Substitutions in an antibody Fv against a peptidoglycan binding-like domain

The target, from a peptidoglycan binding-like domain-containing protein of a Gammaproteobacteria bacterium: MLNGLLVSLMPDRLRAESPRVQITDGERQTALRRETIRRVQSRLQQRGLYGGAIDGRYTEATRSALIAFQSDLDFETTGFPDQTTLWRLLRN

The starting Fv: VH: QVQLQQSGPGLVKPSGTLSLTCAVSGASVSKNVLLSWVRQSPGRGLEWIGGIDHKGETEYSPSLKSRVTMSVDQPKNQFSLHLTSVTAADTAVYYCARAKLTSVYWGQGTLVTVSS VL: DIQLTQSPSSLSVSVGDRVTITCRASQATGFGVAWYQQKPGKAPKLLLYADTSLQSGVPSRFSGSGSGTDFTLTISSLQPEDFATYYCQHLELPSFFGGGTKVEIK

Predicted complex (target, then binder):
């Protein structure tokens, strides 16, 4: 909840920070920009693997689509957006 | 317990080919790993050379792309670097690296000197 | 291609000082940055990944932040073992390192 009062109490640097979404795989975690997750969702949709919103939210629908992509590449199907999975998905 | 052991010659003649191999033990080169080479000229910073996945798909540094190849040998659990047409500017310590999820393991480093 | 400009190139500091190192990307990095510590004659050691995520076994005095194209590594109270060279790296491919920041005793 970042309404007008809450935002005005945050330090300037926090108001300027790009939103990050925490993503876990067991005890492992990463944080991706919401914008990056939209790129992932859009690319998964283009491949026919994702039918949800392009909203930058790492939902179970997004995770399942990423698992399907990993399976297509004979990767370990973690649903975790590791560097090699993102590279292969987002390259031209 | 994951270890990366580098091998290859430390002296290469100008215009020759620099060739290094990285043997991985305690983990495999397969699946969701990025296998990389990185170098560091004496007294200078780190430079990413390229990366390869277990299926042999590569991405190379744009400045080296015309002279570099990488390969992976899954049965031997190894990956390799070849850099052609070397000059003194290629003298550096070369490192292999294996990144899986949130862990990165490095080789011991190999100083390669390009000299006649 | 995403270039990284790291600053300062060197710092002369004392034990107990707060140290801040900056890394600026030429365009937004989708995968964030990693931070490495390197001591002479050794391979780099990963400190942080994804801007803010602390690698297992790294002291909590190390922290990171990131906003768009601007990233920082902070050492809250420098210890004697923290004198080293620090590098940022973005993790999109092709990848690039920053030029490094040498942190040395005053």
């Amino acid at each position: 909840m970042l309404n007008g009062l809450l935002v005005s109490l945050m330090p300037d640097r926090l108001r300027a920070e790009s939103p990050r979404v925490q993503i876990t795989d067991g005890e492992r975690q990463t944080a991706l920009r919401r914008e990056t997750i939209r790129r992932v969702q859009s690319r998964l949709q283009q491949r026919g693997l994702y039918g949800g919103a392009i909203d930058g939210r790492y939902t179970e629908a997004t995770r399942s689509a990423l698992i399907a992509f990993q399976s297509d590449l004979d990767f370990e199907t973690t649903g975790f957006p590791d560097q090699t999975t993102l590279w292969r998905l987002l390259r031209n | 317990q994951v270890q990366l052991q580098q091998s290859g010659p430390g002296l290469v003649k100008p215009s020759g080919t620099l060739s290094l191999t990285c043997a991985v033990s305690g983990a495999s080169v397969s699946k969701n790993v990025l296998l990389s080479w990185v170098r560091q000229s004496p007294g200078r910073g780190l430079e990413w050379i390229g990366g390869i996945d277990h299926k042999g798909e590569t991405e190379y540094s744009p400045s080296l792309k015309s002279r570099v190849t990488m390969s992976v040998d899954q049965p031997k659990n190894q990956f390799s670097l070849h850099l052609t047409s070397v000059t003194a500017a290629d003298t550096a310590v070369y490192y292999c690296a294996r990144a899986k999820l949130t862990s990165v393991y490095w080789g011991q480093g190999t100083l390669v000197t390009v000299s006649s | 291609d995403i270039q990284l400009t790291q600053s300062p190139s060197s710092l002369s500091v004392s034990v107990g000082d707060r140290v801040t190192i900056t890394c600026r990307a030429s365009q937004a990095t989708g995968f964030g940055v990693a931070w490495y510590q390197q001591k002479p004659g050794k391979a780099p050691k990963l400190l942080l990944y994804a801007d803010t995520s602390l690698q297992s076994g790294v002291p909590s005095r190390f922290s990171g932040s990131g906003s768009g194209t601007d990233f920082t590594l902070t050492i809250s109270s420098l210890q004697p073992e923290d004198f080293a060279t620090y590098y940022c790296q973005h993790l999109e491919l092709p990848s690039f390192f920053g030029g490094g920041t040498k942190v040395e005793i005053k």

The site combined helical target residues, including Gln83, Thr84, Leu86, Trp87 and Arg88, with an acidic and aromatic loop from Asp74 to Asp82 and strands bearing Arg20, Arg28 and Arg33. Below, binder residues are marked VH or VL, and unmarked residues belong to the target. Numbering is sequential along each chain. All structures and binding outcomes came from a predictive model, and none was measured. Each mutant was built on and compared with the best design so far, called the template.

1. VH Leu34Asn, VH Thr102Glu and VL Phe31Leu replaced a leucine against Thr84, a threonine grazing Arg28 and Gln29, and a phenylalanine against Leu86. Predicted affinity decreased sharply, and the starting design remained the template. VH Asn34 met Trp87, VH Glu102 formed a salt bridge with Arg28, and VL Leu31 touched Leu86 and Leu90. Contacts lost elsewhere with Phe75, Phe80 and Asp82 may have outweighed these gains.

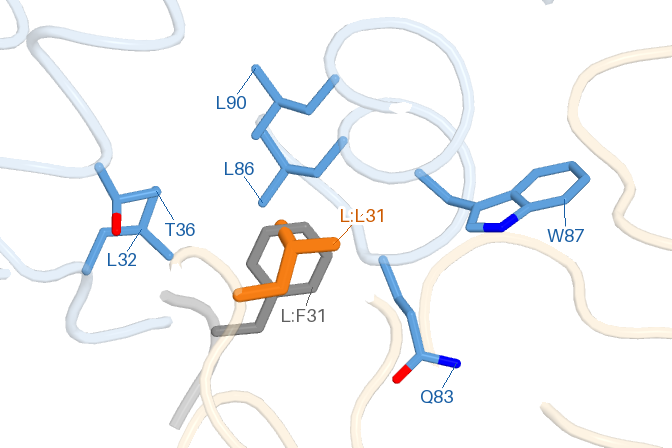
VL Phe31Leu near target Leu86 and Leu90, with the old side chain gray, the new one orange and target residues blue. The close-ups each come from a single predicted structure, whose polar contacts are dashed; the discussion ignores those that don't recur across predictions.

2. VL Asp51Asn neutralized a side chain that had formed a salt bridge with Arg20. The mutant was predicted to bind better and became the template. The asparagine only brushed Arg20, which now hydrogen-bonded to the backbone of VL Thr29 and VL Gly30, while VL Phe31 gained contact with Asp82. Removing the charge possibly freed the arginine to engage CDR-L1.

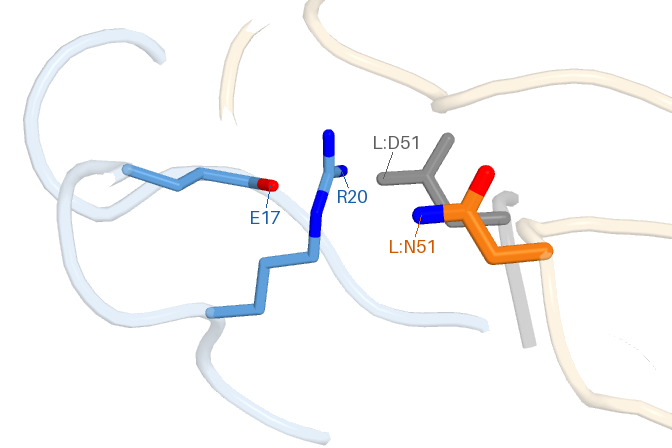
VL Asp51Asn with target Glu17 and Arg20.

3. VH Asn32Phe, VL Asn51Glu and VL Leu93Tyr came together. VH Asn32 had rested against Phe75 and Glu76, hydrogen-bonding to the Glu76 backbone and to Asp82; VL Asn51 had brushed Arg20, and VL Leu93 had leaned on Trp87. The mutant was expected to be a much weaker binder and was dropped. It could not be placed reliably on the target. Phenylalanine's inability to make the amide's hydrogen bonds was one possible cause.

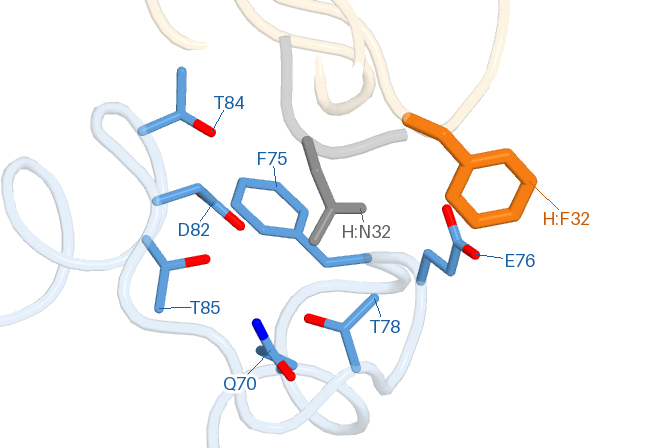
VH Asn32Phe, overlaid on the template pose, near target Phe75, Glu76 and Asp82.

4. VH Asn32Val removed the same amide from beside Glu76 and Asp82, while VL Leu91Ser shortened a residue that held Gln83 through packing and a backbone hydrogen bond. The pair came out far behind in the prediction and was discarded. No dependable complex emerged, though lost polar bonding in VH or lost nonpolar surface in VL could have contributed.

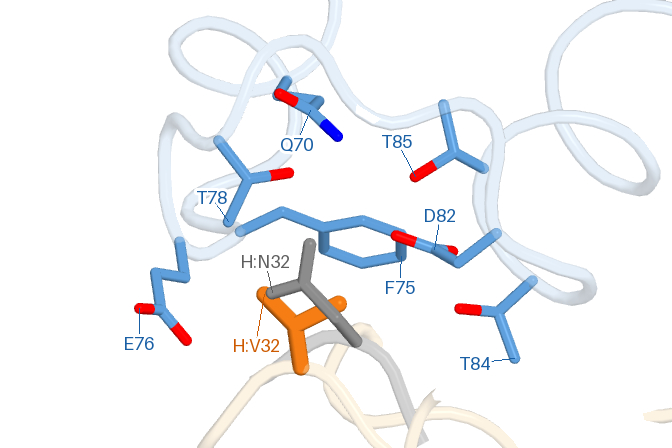
VH Asn32Val, overlaid on the template pose, near target Phe75, Glu76 and Asp82.

5. VH Lys31Gln, VL Phe31Asn and VL Leu93Asp changed, respectively, a salt-bridge partner of Asp74, a ring lying among Leu32, Asp82, Gln83 and Leu86, and a contact with Trp87. This mutant underperformed greatly in silico, so the template stood. Its position was uncertain, but small polar groups were probably poor replacements beside the target's leucines and tryptophan.

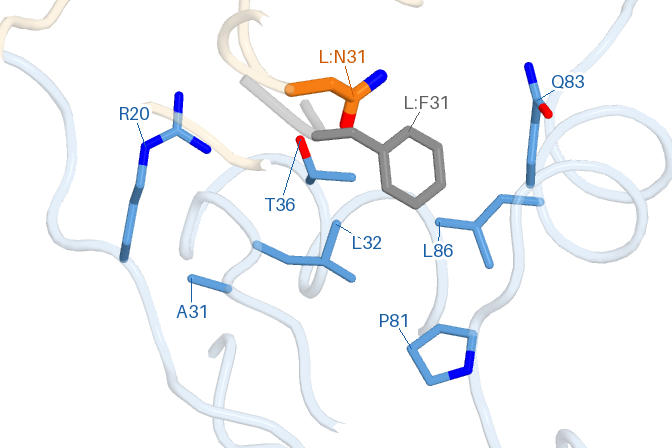
VL Phe31Asn, overlaid on the template pose, near target Leu32, Gln83 and Leu86.

6. VH Val33Gln, VH Lys100Tyr and VL Leu91Ile replaced a valine grazing Thr84, a lysine near the likewise positive Arg28, and the leucine on Gln83. Predicted affinity increased, and all three entered the template. VH Tyr100 hydrogen-bonded to Glu76, the backbones of VH Gln33 and VH Leu34 bonded to Thr84, and VL Ile91 preserved the Gln83 interactions. VH Leu34 also moved its packing from Thr84 to Gln83. Relief of charge repulsion and the new backbone bonds plausibly helped, although no substitution was tested alone.

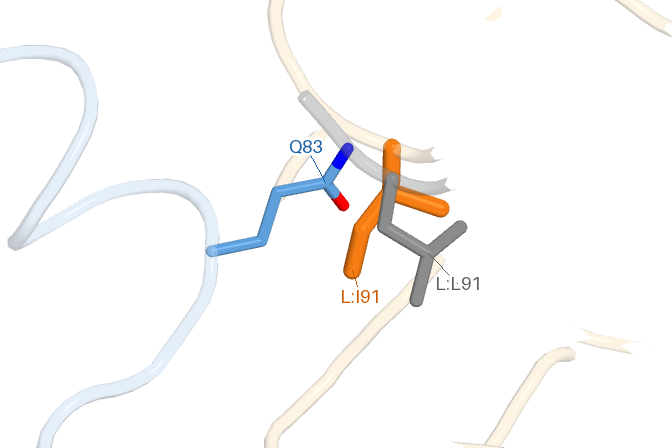
VL Leu91Ile with target Gln83.

7. VH Lys31Tyr replaced a lysine that by now only skimmed Glu76. The mutant was predicted to bind worse and was set aside. The tyrosine settled against Glu76, while VH Asn32 lost its packing and backbone hydrogen bond there and gained contact with Asp82. The ring seemed to have displaced a more useful interaction.

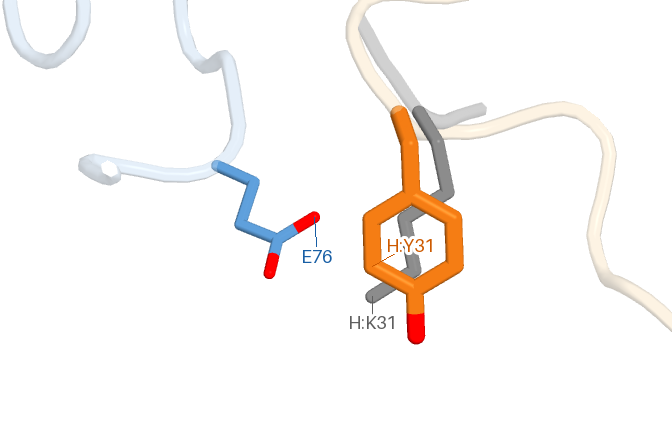
VH Lys31Tyr with target Glu76.

8. VH Asp53Glu lengthened an acid that touched Trp87 and paired with Arg88; VH Thr102Asp added charge at the fringe of Gln29 and Phe80. The mutant came out behind in the prediction, and neither was kept. VH Glu53 retained both partners and reached Thr84, but VH Asp102 found no lasting partner. The bond from VH Gln33 to Thr84 and the contact of VH Glu57 with Trp87 disappeared, perhaps because the longer acid crowded its neighbors.

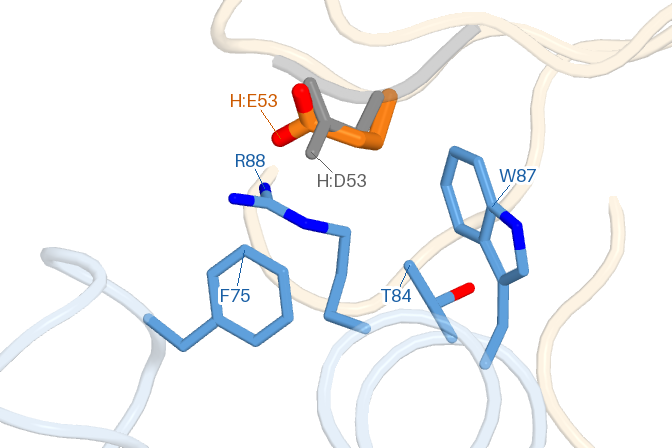
VH Asp53Glu with target Thr84, Trp87 and Arg88.

9. VH Glu59Trp and VL Asn51Trp put large rings at positions that had contacted Trp87 and, faintly, Arg20. Predicted affinity fell steeply, leaving the template unchanged. In a shifted pose, the rings met Arg88 and Leu32, respectively, and the CDR-H1 backbone bonds to Thr84 were gone. The added bulk probably did not fit the earlier arrangement.

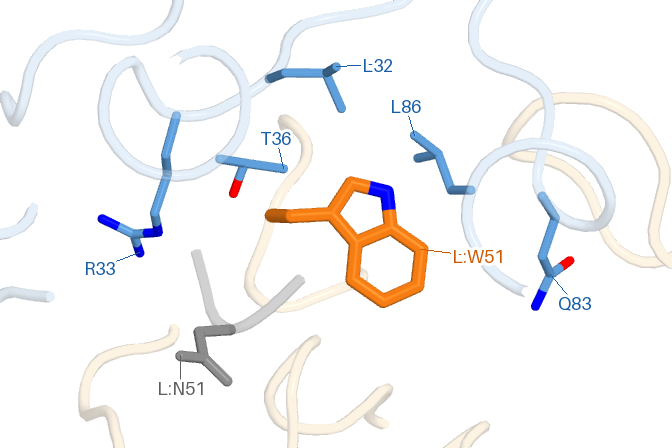
VL Asn51Trp near target Leu32 and Arg33, with the old binder overlaid on the new pose.

10. VH Ser30Asn altered a residue without a regular target partner, and VH Glu59Asp shortened an acid lying against Trp87. The mutant outperformed the template in silico and replaced it. VH Asn30 still had no partner, and VH Asp59 stayed on Trp87. Elsewhere, VH Lys55 gained a salt bridge with Asp74, while hydrogen bonds from VH Asn32 to Asp82 and VL Ser53 to Gln29 lapsed. The benefit may have been indirect, through the new charge pair.

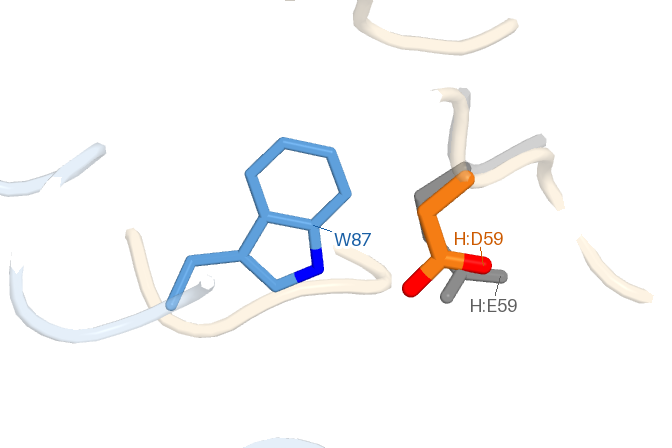
VH Glu59Asp with target Trp87.

11. VH Thr102Ser, VL Ser53Ile and VL Leu93Asp changed residues that lay on Phe80, skimmed Gln29 and contacted Trp87, respectively. A far weaker binder was expected, and the mutant was dropped. There was no trustworthy pose to inspect. As in mutant 5, replacing the leucine beside Trp87 with a charge was a plausible but unisolated cause.

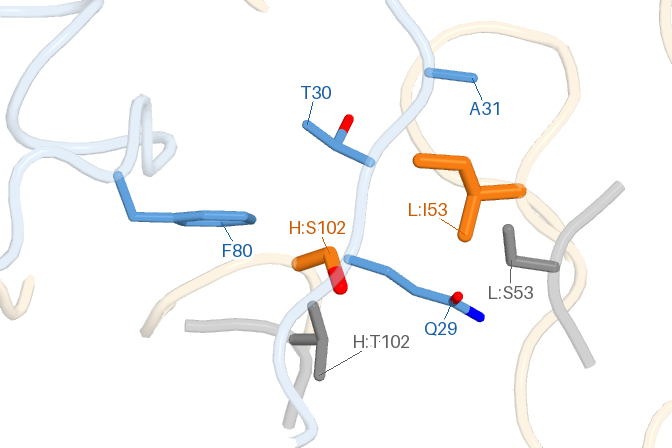
VL Ser53Ile and VH Thr102Ser with target Gln29 and Phe80.

12. VH Asn32Asp, VL Phe31Leu and VL Asn51Gln altered the amide on Phe75 and Glu76, the ring beside Leu32 and Leu86, and a marginal Arg20 contact. The mutant was predicted to bind much worse and was not retained. Its placement was unresolved. The aspartate might have been repelled by the acidic target loop, and leucine might have filled the ring's space incompletely.

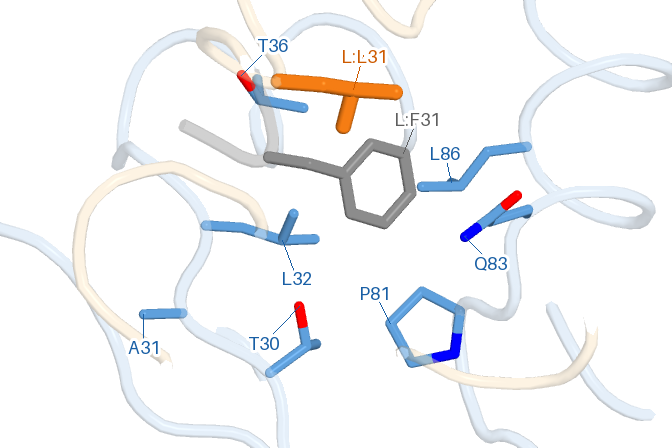
VL Phe31Leu with target Leu32, Gln83 and Leu86.

13. VH Leu34Ile, VH Leu101Lys and VL Thr29Val were combined. VH Leu34 had contacted Gln83 and Trp87 and bonded through its backbone to Thr84; VH Leu101 had lain against Arg28 and Asp82, and VL Thr29 had grazed Arg33. Predicted affinity decreased greatly, so the template stayed. Without a reliable complex, repulsion between the lysine and Arg28, or a poor fit of the isoleucine, remained conjecture.

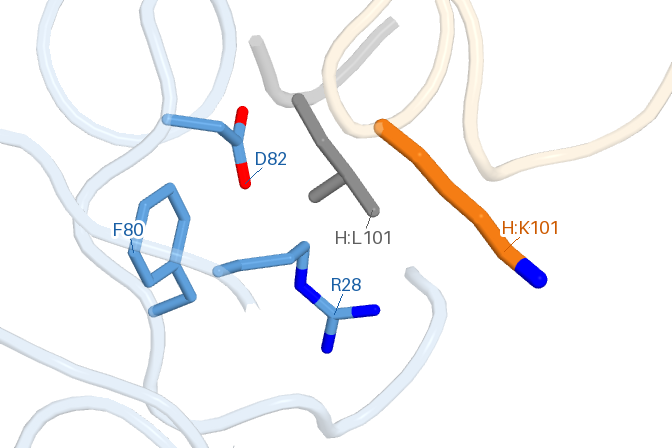
VH Leu101Lys, overlaid on the template pose, near target Arg28, Phe80 and Asp82.

14. VH Leu101Gly alone removed the side chain touching Arg28 and Asp82. Predicted affinity was essentially unchanged, and the template kept its leucine. Glycine made only a glancing contact with Arg28, and VL Ser53 replaced VL Tyr49 in bonding to the Gln29 backbone. The leucine apparently contributed little between these charged neighbors.

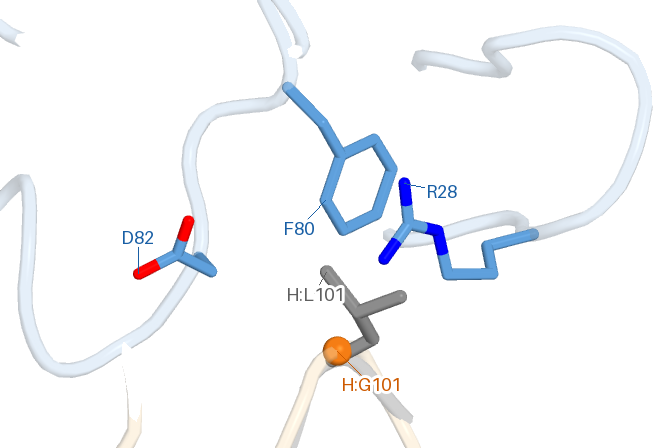
VH Leu101Gly with target Arg28, Phe80 and Asp82.

15. VH Ala99Gln and VL Thr29Trp enlarged residues that had just reached Gln83 and Arg33, respectively. The mutant finished far behind in the prediction and was discarded. The glutamine hydrogen-bonded to Gln83, while the tryptophan hardly engaged Arg20 or Arg33. Despite other new hydrogen bonds, VH Gln33 lost its bond to Thr84, VH Leu34 its packing with Gln83, and VH Lys55 its salt bridge, suggesting that the extra volume disturbed the existing fit.

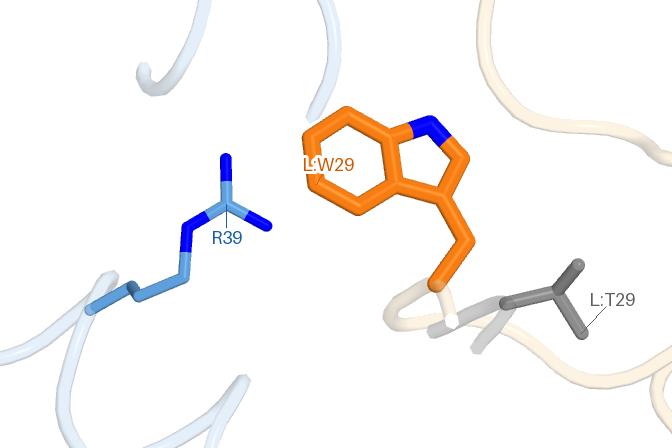
VL Thr29Trp with target Arg39.

16. VH Asp53Trp, VL Ala28Glu and VL Tyr49Asn replaced the acid at Trp87 and Arg88, an alanine against Arg33, and a framework tyrosine bonded to the Gln29 backbone. The mutant underperformed heavily in silico and was not carried forward. The pose shifted, with VH Trp53 spread over Phe75, Thr84, Trp87 and Arg88, VL Glu28 unengaged, and VL Asn49 just reaching Gln83. New salt bridges to Arg88 and Arg91 apparently could not offset the losses, which included the backbone bonds to Thr84.

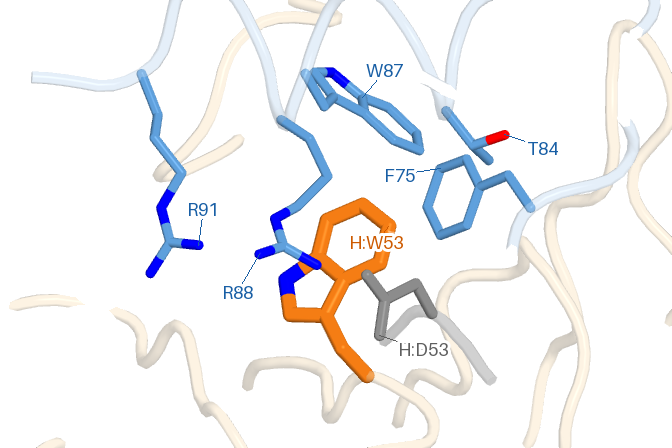
VH Asp53Trp with target Phe75, Thr84, Trp87 and Arg88.

17. VL Thr29Asp introduced an acid where threonine had lightly touched Arg33. The mutant was predicted to bind far worse, and the template was retained. VL Asp29 bonded through its backbone to Arg20, VH Asn32 regained its bond to Asp82, and VL Tyr49 lost its bond to Gln29. These modest changes did not explain so large a decrease.

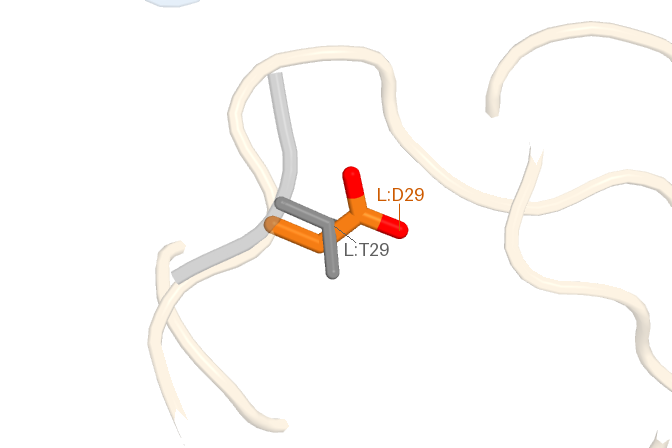
VL Thr29Asp, with no target residue near enough to draw.

The best design was mutant 10, which carried VH Ser30Asn, VH Val33Gln, VH Glu59Asp, VH Lys100Tyr, VL Asp51Asn and VL Leu91Ile. It was expected to be a much stronger binder than the starting Fv, and its interface was modelled with confidence.

The final Fv: VH: QVQLQQSGPGLVKPSGTLSLTCAVSGASVNKNQLLSWVRQSPGRGLEWIGGIDHKGETDYSPSLKSRVTMSVDQPKNQFSLHLTSVTAADTAVYYCARAYLTSVYWGQGTLVTVSS VL: DIQLTQSPSSLSVSVGDRVTITCRASQATGFGVAWYQQKPGKAPKLLLYANTSLQSGVPSRFSGSGSGTDFTLTISSLQPEDFATYYCQHIELPSFFGGGTKVEIK

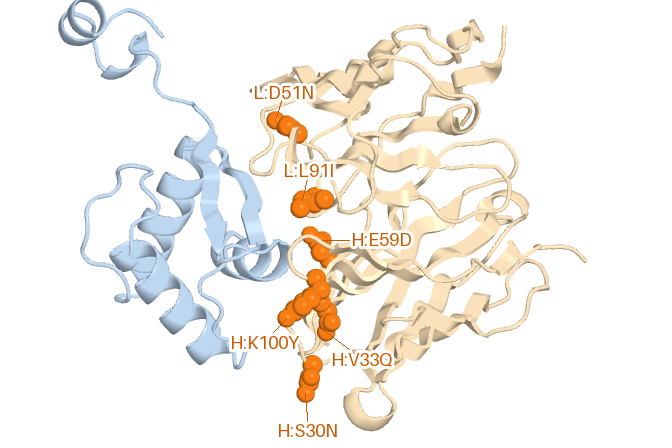
The final complex, with the target pale blue, the binder pale orange and side chains differing from the start as orange spheres.

The predictions favored a binder seated closely along the helix from Gln83 to Arg88. Nonpolar side chains covered it: aromatic VL Phe31 at Leu86 and nearby Leu32, VL Ile91 at Gln83, and VH Leu34 and VL Leu93 at Trp87. The backbones of VH Gln33 and VH Leu34 bonded to Thr84. Acidic VH Asp53 and VH Glu57 paired with Arg88 and Arg91, with the short VH Asp59 beside Trp87. At the acidic loop, the favored design offered a small neutral amide at VH Asn32, a hydrogen-bonding VH Tyr100 for Glu76, and positive VH Lys55 for Asp74. Near Arg20, neutral VL Asn51 was preferred to a salt-bridging aspartate, while the VH Leu101 side chain was dispensable.

Single substitutions argued against tyrosine at VH 31 and especially aspartate at VL 29. With less certainty, because the changes came in groups, the predictions also favored keeping VH Asn32, VL Phe31 and VL Leu93, keeping positive charge away from Arg28, and avoiding bulky rings at VH 53, VH 59 and VL 51, where new contacts came with a shifted pose and the loss of the backbone bonds to Thr84.